Engineer: The target is an Hpt domain-containing protein from Acetobacteraceae, possibly just one domain of it. Its sequence is: MSAIDPEIAGQLATDLPRDVFRTIVQTFEVDLARLVSEMIAAVKANDLEEYRRGAHGLAGAAGAIGARDLERAARRAMDPKDQTPPVTMIRDIGSLAQAALTELSALAREG

The starting binder is a nanobody, numbered sequentially along its chain: DVQLQASGGGSVQAGGSLRLSCVASQNIFSFYFMGWYRQVPGSQRERVALIYSEGIEYAGSVEGRFTISRDNAKNSIYLQMNNLKPEDSAVYYCRALSSGFYWGQGTQVTVSS

This is the structural model for those sequences.
């Protein structure tokens, strides 16, 4: 249901100065945009090694901020045994990334 | 899981200095932030200093006297505390955001008049 682990979301909202929280959300947004763009470019180039490297970076970023569904999707994209087409996986990741950013941005405005 | 080990506390007279260290059990390169918090008995933990990719933040009461730093090679952050005052006496805790929020065990700082 929630895009961000509720325990982490609560701690981000209560434990950090509002400006620091917003900066962390902006850093996450920049990381997502870069990593997804790199994965798209890798698929276009038929470079599965670069695609999986991008997925690995995405899993780390998502895990660090508590975006659990996004983290799981990224870990599937890392897995050479997963047969989901990369184009489908990137579309799903994009949707999950937007949901995570929307929730984090809303939390960073509150309070 | 990330484990954080804080050390370097002790007793000093007002005006003195101490340096706290916090070592993480894994690579801190990708942590969104780390920081130092402190707690006086009967109060909530208060933020002292944060370090993150876009900068550093200090509580107003310590700005100019305390310096936070990071050494990625040693998976550590530090808090250099200069010109210590009795009101700086507290248990100091290290904190990180990585795959969750983590706290270190506290290290006691006592500043006598």

Where does it sit?

Analyst: On a mostly helical surface. The target offers nonpolar Ile8, Leu12, Val20, Ile24, Ala64 and Ile65, a loop bearing Leu16 and Pro17, and polar groups including Gln11, Asp15, Thr23 and Thr27. All structures and effects on binding here are computed predictions, not measurements.

Engineer: Take glutamate 57 to aspartate in the binder's CDR2, where Glu57 rests against the target's Val20. Is this variant or the starting design predicted to bind more tightly?

Analyst: The variant, which becomes the best design so far. Asp57 still meets Val20, while the binder's Arg47 loses a hydrogen bond to the target's Asp15 backbone. These contacts don't explain the gain.

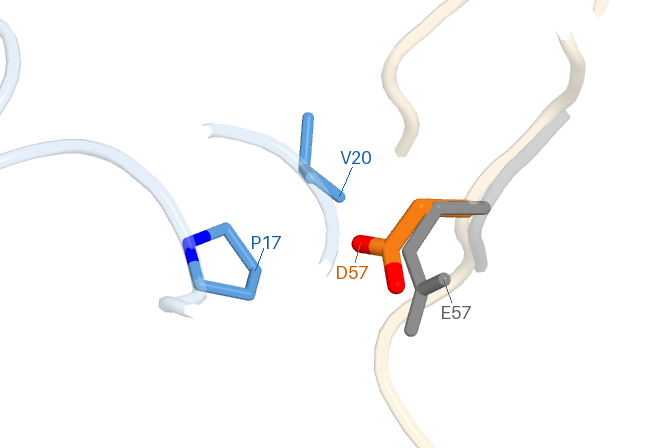
Glutamate 57 to aspartate near Pro17 and Val20, with the old side chain gray, the new one orange and target residues blue. Dashes in these pictures mark polar contacts in a single prediction; some don't hold up in repeat predictions, and the text doesn't count them.

Engineer: In CDR3, Leu97 grazes the target's Ile8, Leu12 and Ala64. How should leucine 97 to phenylalanine rank against the best design so far?

Analyst: Below it in predicted binding, so leucine stays. No reliable pose emerges. The larger ring may be hard to accommodate in the loop as it stands.

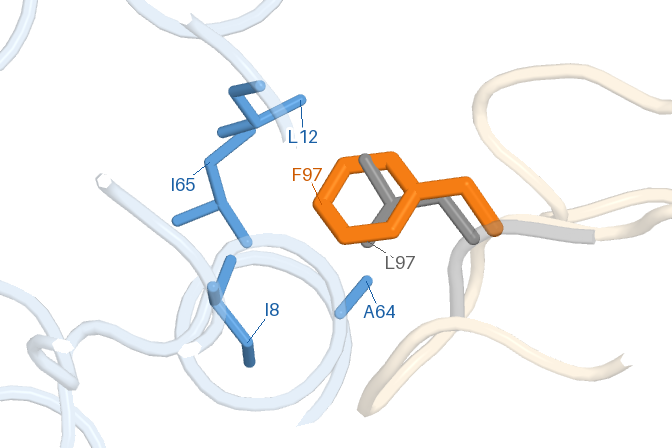
Leucine 97 to phenylalanine, with the target's Ile8, Leu12, Ala64 and Ile65.

Engineer: Its neighbour Ser98 lightly touches the target's Gly63, Ala64 and Ile65. Is serine 98 to valine expected to bind worse?

Analyst: No, about equally, and serine stays. Valine only brushes Ala64, and hydrogen bonds from the binder's Arg95 to Gln11 and Ser99 to Arg68 disappear. The extra nonpolar bulk apparently finds little to pack against.

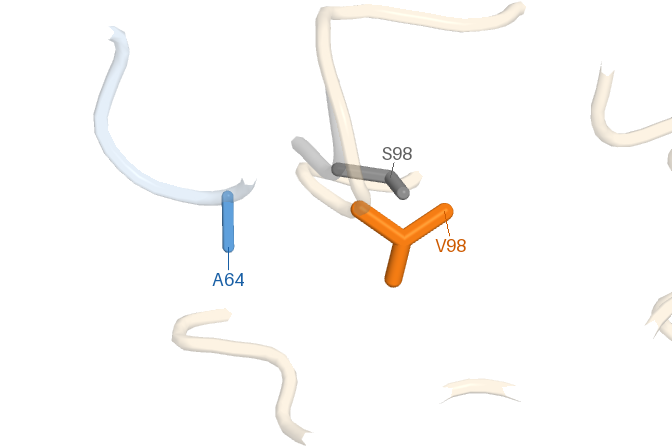
Serine 98 to valine, with the target's Ala64.

Engineer: CDR3's Arg95 hydrogen-bonds to the target's Gln11 and lies against Asp15, forming a salt bridge. With arginine 95 to lysine, which design is predicted to bind more tightly?

Analyst: Neither; they look equivalent, so arginine remains. Lysine keeps the hydrogen bond and salt bridge, suggesting that either positive side chain can serve.

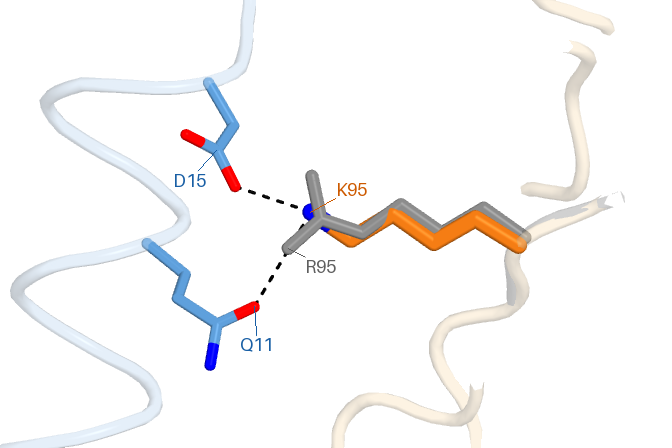
Arginine 95 to lysine, with the target's Gln11 and Asp15.

Engineer: Back to Leu97 and its light contact with Ile8, Leu12 and Ala64. Where does leucine 97 to isoleucine rank?

Analyst: Far below the best design so far in predicted binding, and it is dropped. It has no dependable pose. The two residues are the same size, so isoleucine's branching next to the backbone may be the difficulty.

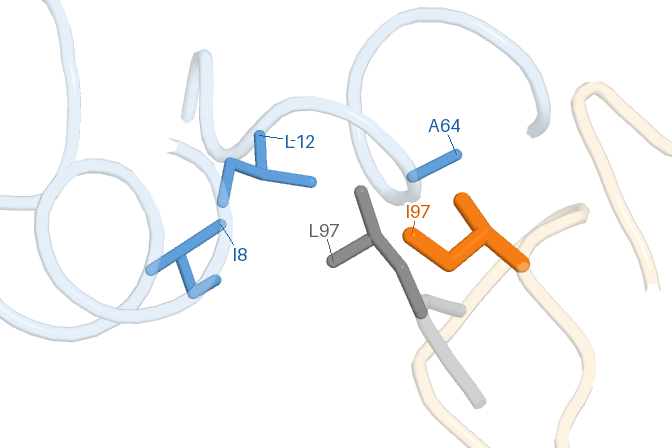
Leucine 97 to isoleucine, with the target's Ile8, Leu12 and Ala64.

Engineer: Now arginine 95 to tyrosine together with serine 98 to glutamine. The arginine engages Gln11 and Asp15, and the serine skims Gly63, Ala64 and Ile65. Is predicted binding worse?

Analyst: Yes, worse, and neither is kept. The pose is uncertain. Tyrosine cannot form the salt bridge, a plausible cost, but the effects of the two substitutions can't be separated.

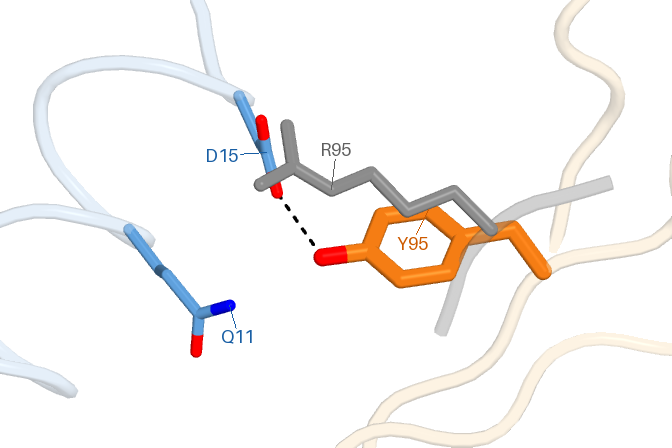
Arginine 95 to tyrosine, with the target's Gln11 and Asp15.

Engineer: CDR2's Leu50 just reaches the target's Leu16, Pro17 and Val20. Compare leucine 50 to methionine with the best design so far: which is modelled to bind more tightly?

Analyst: The best design so far, so leucine stays. The variant finds no convincing placement. Perhaps flexible methionine supports this edge less well, though such slight contacts say little.

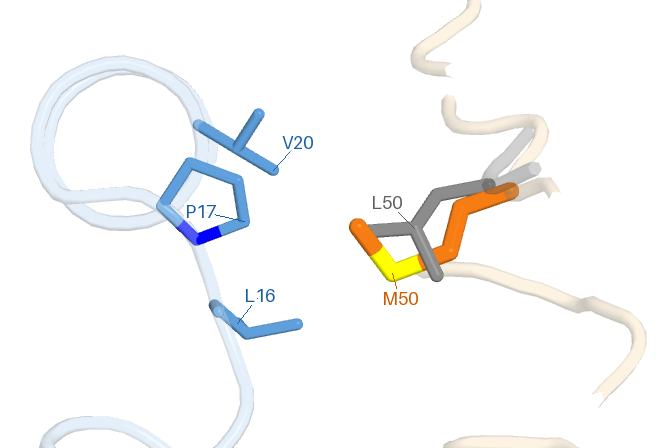
Leucine 50 to methionine, with the target's Leu16, Pro17 and Val20.

Engineer: In CDR1, Tyr32 packs against the target's Ile24, Phe28, Ala64 and Ile65 and hydrogen-bonds to Asp31. How should tyrosine 32 to valine rank?

Analyst: Far higher in predicted binding, making it the best design so far. Valine keeps Ile24, Ala64 and Ile65 but gives up Phe28 and Asp31. The binder's Tyr52 gains contact with Ile24, Glu54 with Thr27, and Leu97 with Ile8. Meanwhile its Phe33 leaves Ile24, and Tyr37 and Arg95 lose some contact with Asp15. A smaller nonpolar residue probably lets the surrounding loops settle against the helices.

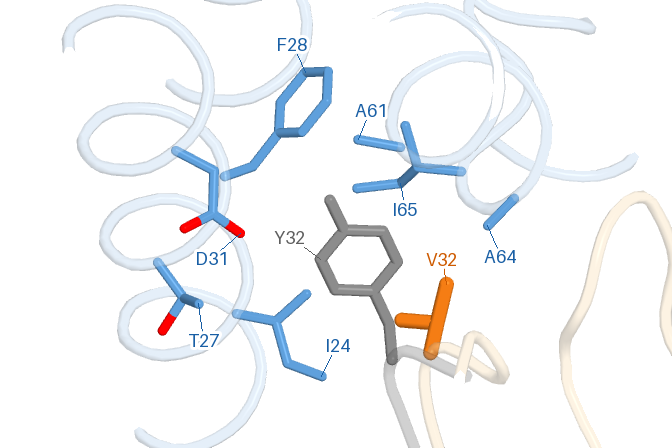
Tyrosine 32 to valine, with target residues including Ile24, Phe28, Asp31, Ala64 and Ile65.

Engineer: With Val32 in place, the binder's Leu97 packs against Ile8 and Leu12. Is leucine 97 to phenylalanine expected to bind worse in this setting?

Analyst: Yes, far worse, so leucine remains. The binder shifts, putting Phe97 against the target's Ile24 and Thr27 and pulling Val32 off Ala64 and Ile65 toward Thr23. This loop seemingly cannot seat the ring where leucine sits.

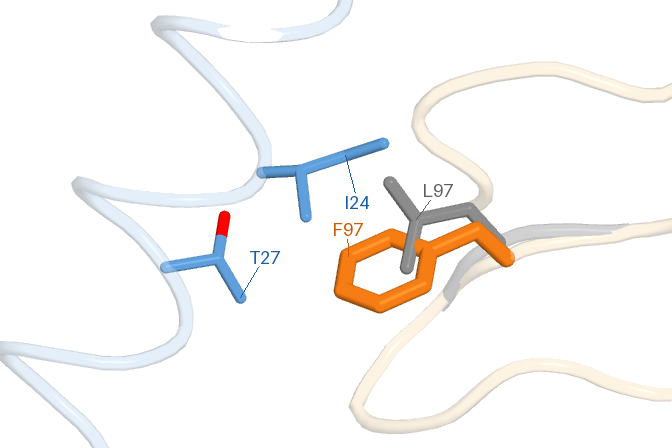
Leucine 97 to phenylalanine near the target's Ile24 and Thr27, with the old binder overlaid on the new pose.

Engineer: CDR2's Ile56 has no lasting contact with the target. With isoleucine 56 to methionine, which design has the tighter predicted binding?

Analyst: Neither, and isoleucine stays. Methionine makes no consistent contact either, which probably explains the indifference.

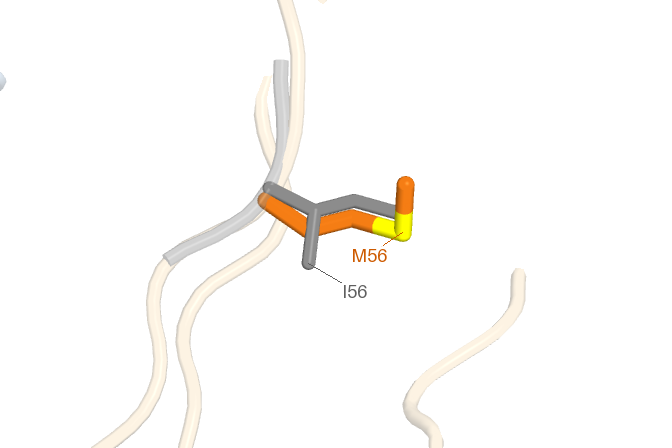
Isoleucine 56 to methionine, with no target residue close enough to draw.

Engineer: Consider leucine 97 to phenylalanine with serine 99 to glycine. Leu97 lies against Ile8 and Leu12, while Ser99's backbone hydrogen-bonds to the target's Ala64 and Arg68. Where does the pair rank?

Analyst: Above the best design so far in predicted binding, and both carry forward. Phe97 contacts Ile8, Leu12 and Ile65, and Gly99 preserves the backbone bonds. The binder's Val32 loses Ile65 and its Phe101 loses Ile8. Since phenylalanine alone fares far worse in the same design, glycine's flexibility may let the loop seat the ring. Glycine's effect on its own is unknown.

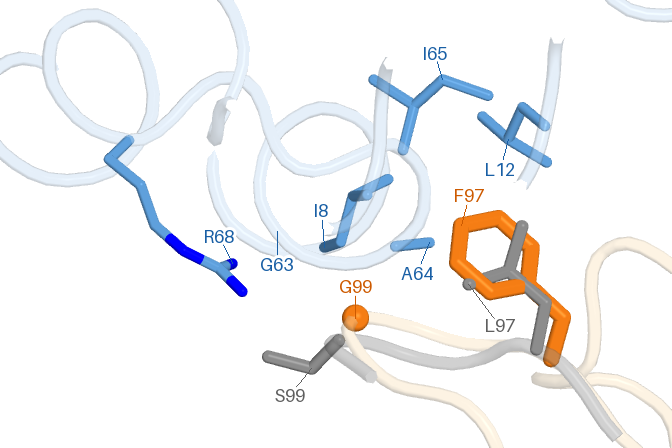
Leucine 97 to phenylalanine and serine 99 to glycine, with target residues including Ile8, Leu12, Ala64, Ile65 and Arg68.

Engineer: CDR2's Tyr52 covers the target's Val20, Thr23 and Ile24. Is tyrosine 52 to phenylalanine predicted to bind worse?

Analyst: No, about equally, and tyrosine stays. Phenylalanine keeps Val20 and Thr23 but loses Ile24. The ring seems to matter more than the hydroxyl.

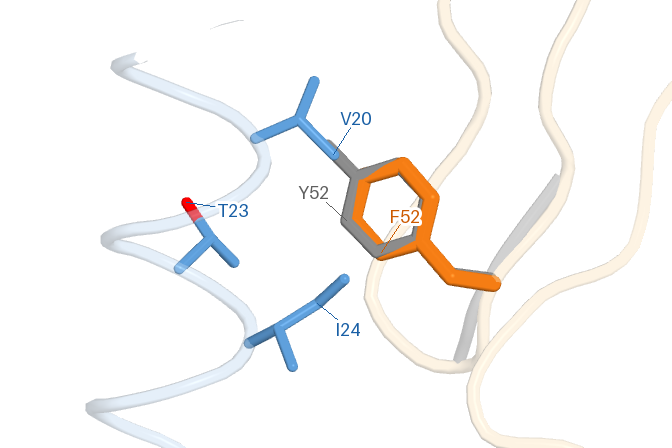
Tyrosine 52 to phenylalanine, with the target's Val20, Thr23 and Ile24.

Engineer: CDR3's Phe101 rests on the target's Gln11 and Leu12. With phenylalanine 101 to threonine, which design is expected to bind more tightly?

Analyst: The variant, now the best design so far. Thr101 hydrogen-bonds to Gln11, while the binder's Arg95 gives up its own bond there and packs against Asp15. Phe97 trades Ile65 for Gln11. A short hydroxyl side chain likely suits glutamine's amide and leaves its neighbours room.

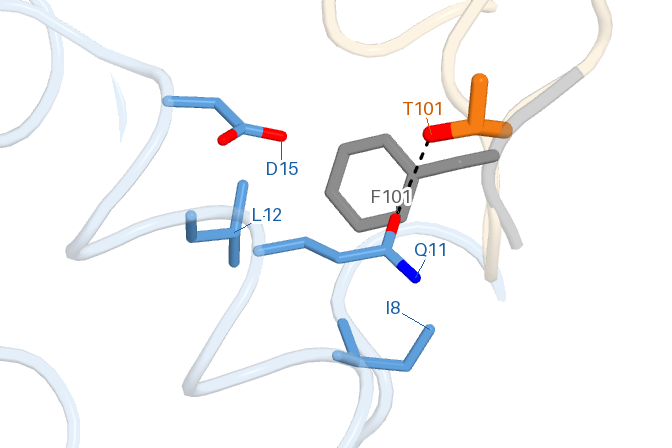
Phenylalanine 101 to threonine, with the target's Ile8, Gln11, Leu12 and Asp15.

Engineer: Beside it, Gly100 grazes the target's Ile8 and Gln11. How should glycine 100 to arginine rank?

Analyst: Level with the best design so far in predicted binding, so glycine stays. Arginine makes no persistent contact and may point into solvent. The binder's Phe97 loses Gln11 without evident cost.

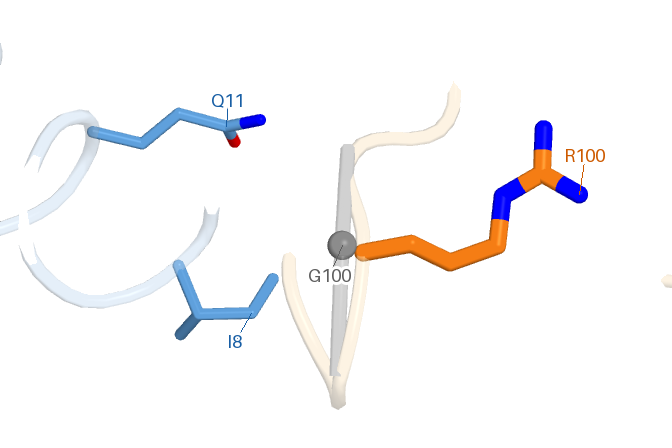
Glycine 100 to arginine, with the target's Ile8 and Gln11.

Engineer: The binder's Thr101 has that hydrogen bond to Gln11. Is threonine 101 to lysine expected to bind worse?

Analyst: Yes, far worse, and threonine remains. Lysine touches Gln11 without the hydrogen bond. Phenylalanine lacks that bond too, so lysine's length or charge may add to the penalty.

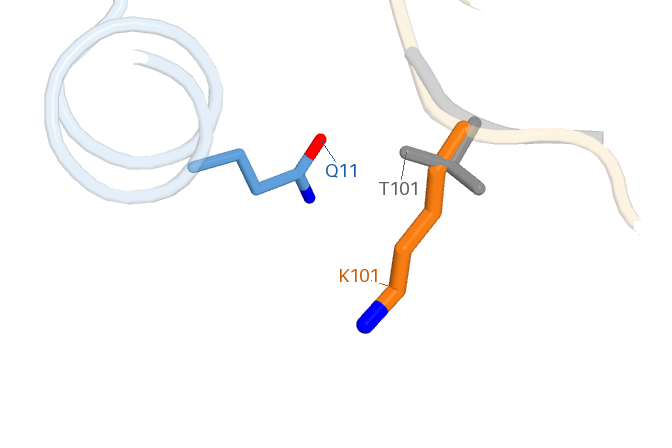
Threonine 101 to lysine, with the target's Gln11.

Engineer: Take glycine 99 to leucine with threonine 101 to proline. Gly99 bonds backbone to backbone with the target's Ala64, and Thr101 bonds to Gln11. Which design is predicted to bind more tightly?

Analyst: The best design so far, by a wide margin, so both are discarded. The variant has no trustworthy pose. Both substitutions restrict the loop, and proline removes the hydroxyl, but neither can be singled out.

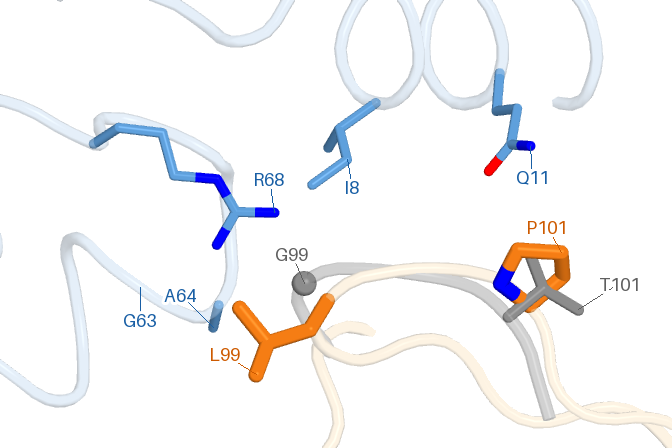
Glycine 99 to leucine and threonine 101 to proline, with target residues including Gln11, Ala64 and Arg68.

Engineer: CDR1's Phe33 packs against the target's Leu16. Where does phenylalanine 33 to asparagine rank?

Analyst: Far lower in predicted binding, so phenylalanine stays. No clear pose results. A small polar amide presumably cannot replace the ring against a nonpolar surface, so even a short list of contacts can conceal an important residue.

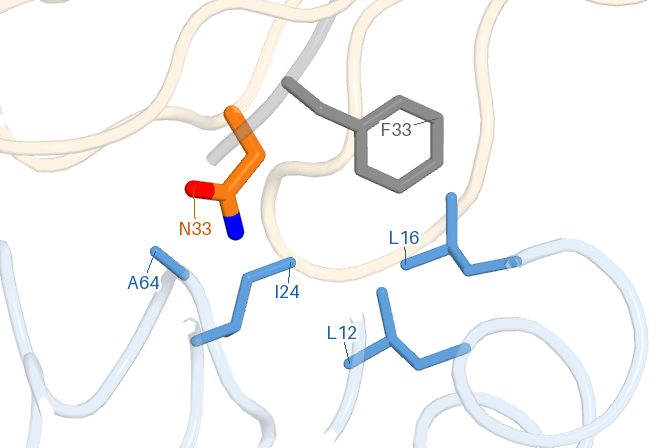
Phenylalanine 33 to asparagine, with the target's Leu12, Leu16, Ile24 and Ala64.

Engineer: CDR2's Glu54 touches the target's Thr23 and Thr27 and hydrogen-bonds to Thr27. Is glutamate 54 to aspartate predicted to bind worse?

Analyst: No, about equally, and glutamate stays. Aspartate packs only against Thr23 but keeps the bond to Thr27, so either carboxylate appears adequate.

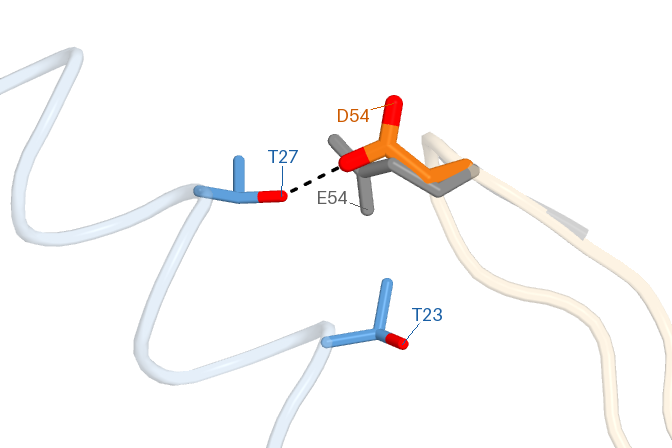
Glutamate 54 to aspartate, with the target's Thr23 and Thr27.

Engineer: Which design is best overall?

Analyst: The one carrying Val32, Asp57, Phe97, Gly99 and Thr101. It is predicted to bind far better than the start, with a confidently modelled interface. Its sequence is: DVQLQASGGGSVQAGGSLRLSCVASQNIFSFVFMGWYRQVPGSQRERVALIYSEGIDYAGSVEGRFTISRDNAKNSIYLQMNNLKPEDSAVYYCRAFSGGTYWGQGTQVTVSS

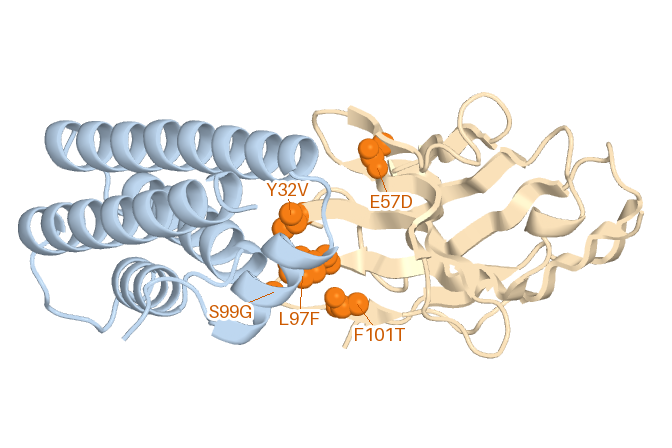
The final complex, with the target pale blue, the binder pale orange and side chains that differ from the start as orange spheres.

Engineer: What does this target want from a binder?

Analyst: The predictions favor nonpolar side chains of suitable shape on its hydrophobic face: compact valine at binder position 32 against Ile24, Ala64 and Ile65, phenylalanine at 33 against Leu16, and an aromatic ring at 52 over Val20 and Thr23. Phenylalanine at 97 suits Ile8 and Leu12 when accompanied by glycine at 99, whose backbone bonds to Ala64.

For the polar groups, they favor a positive residue at 95 for Asp15, threonine at 101 for Gln11, and a carboxylate at 54 for Thr27. Aspartate is preferred to glutamate at 57, despite lying near the target's like-charged Asp19.

They disfavor tyrosine at 32, asparagine at 33, methionine at 50, lysine at 101, and isoleucine or an unaccompanied phenylalanine at 97. The pairs Tyr95 with Gln98 and Leu99 with Pro101 are also best avoided.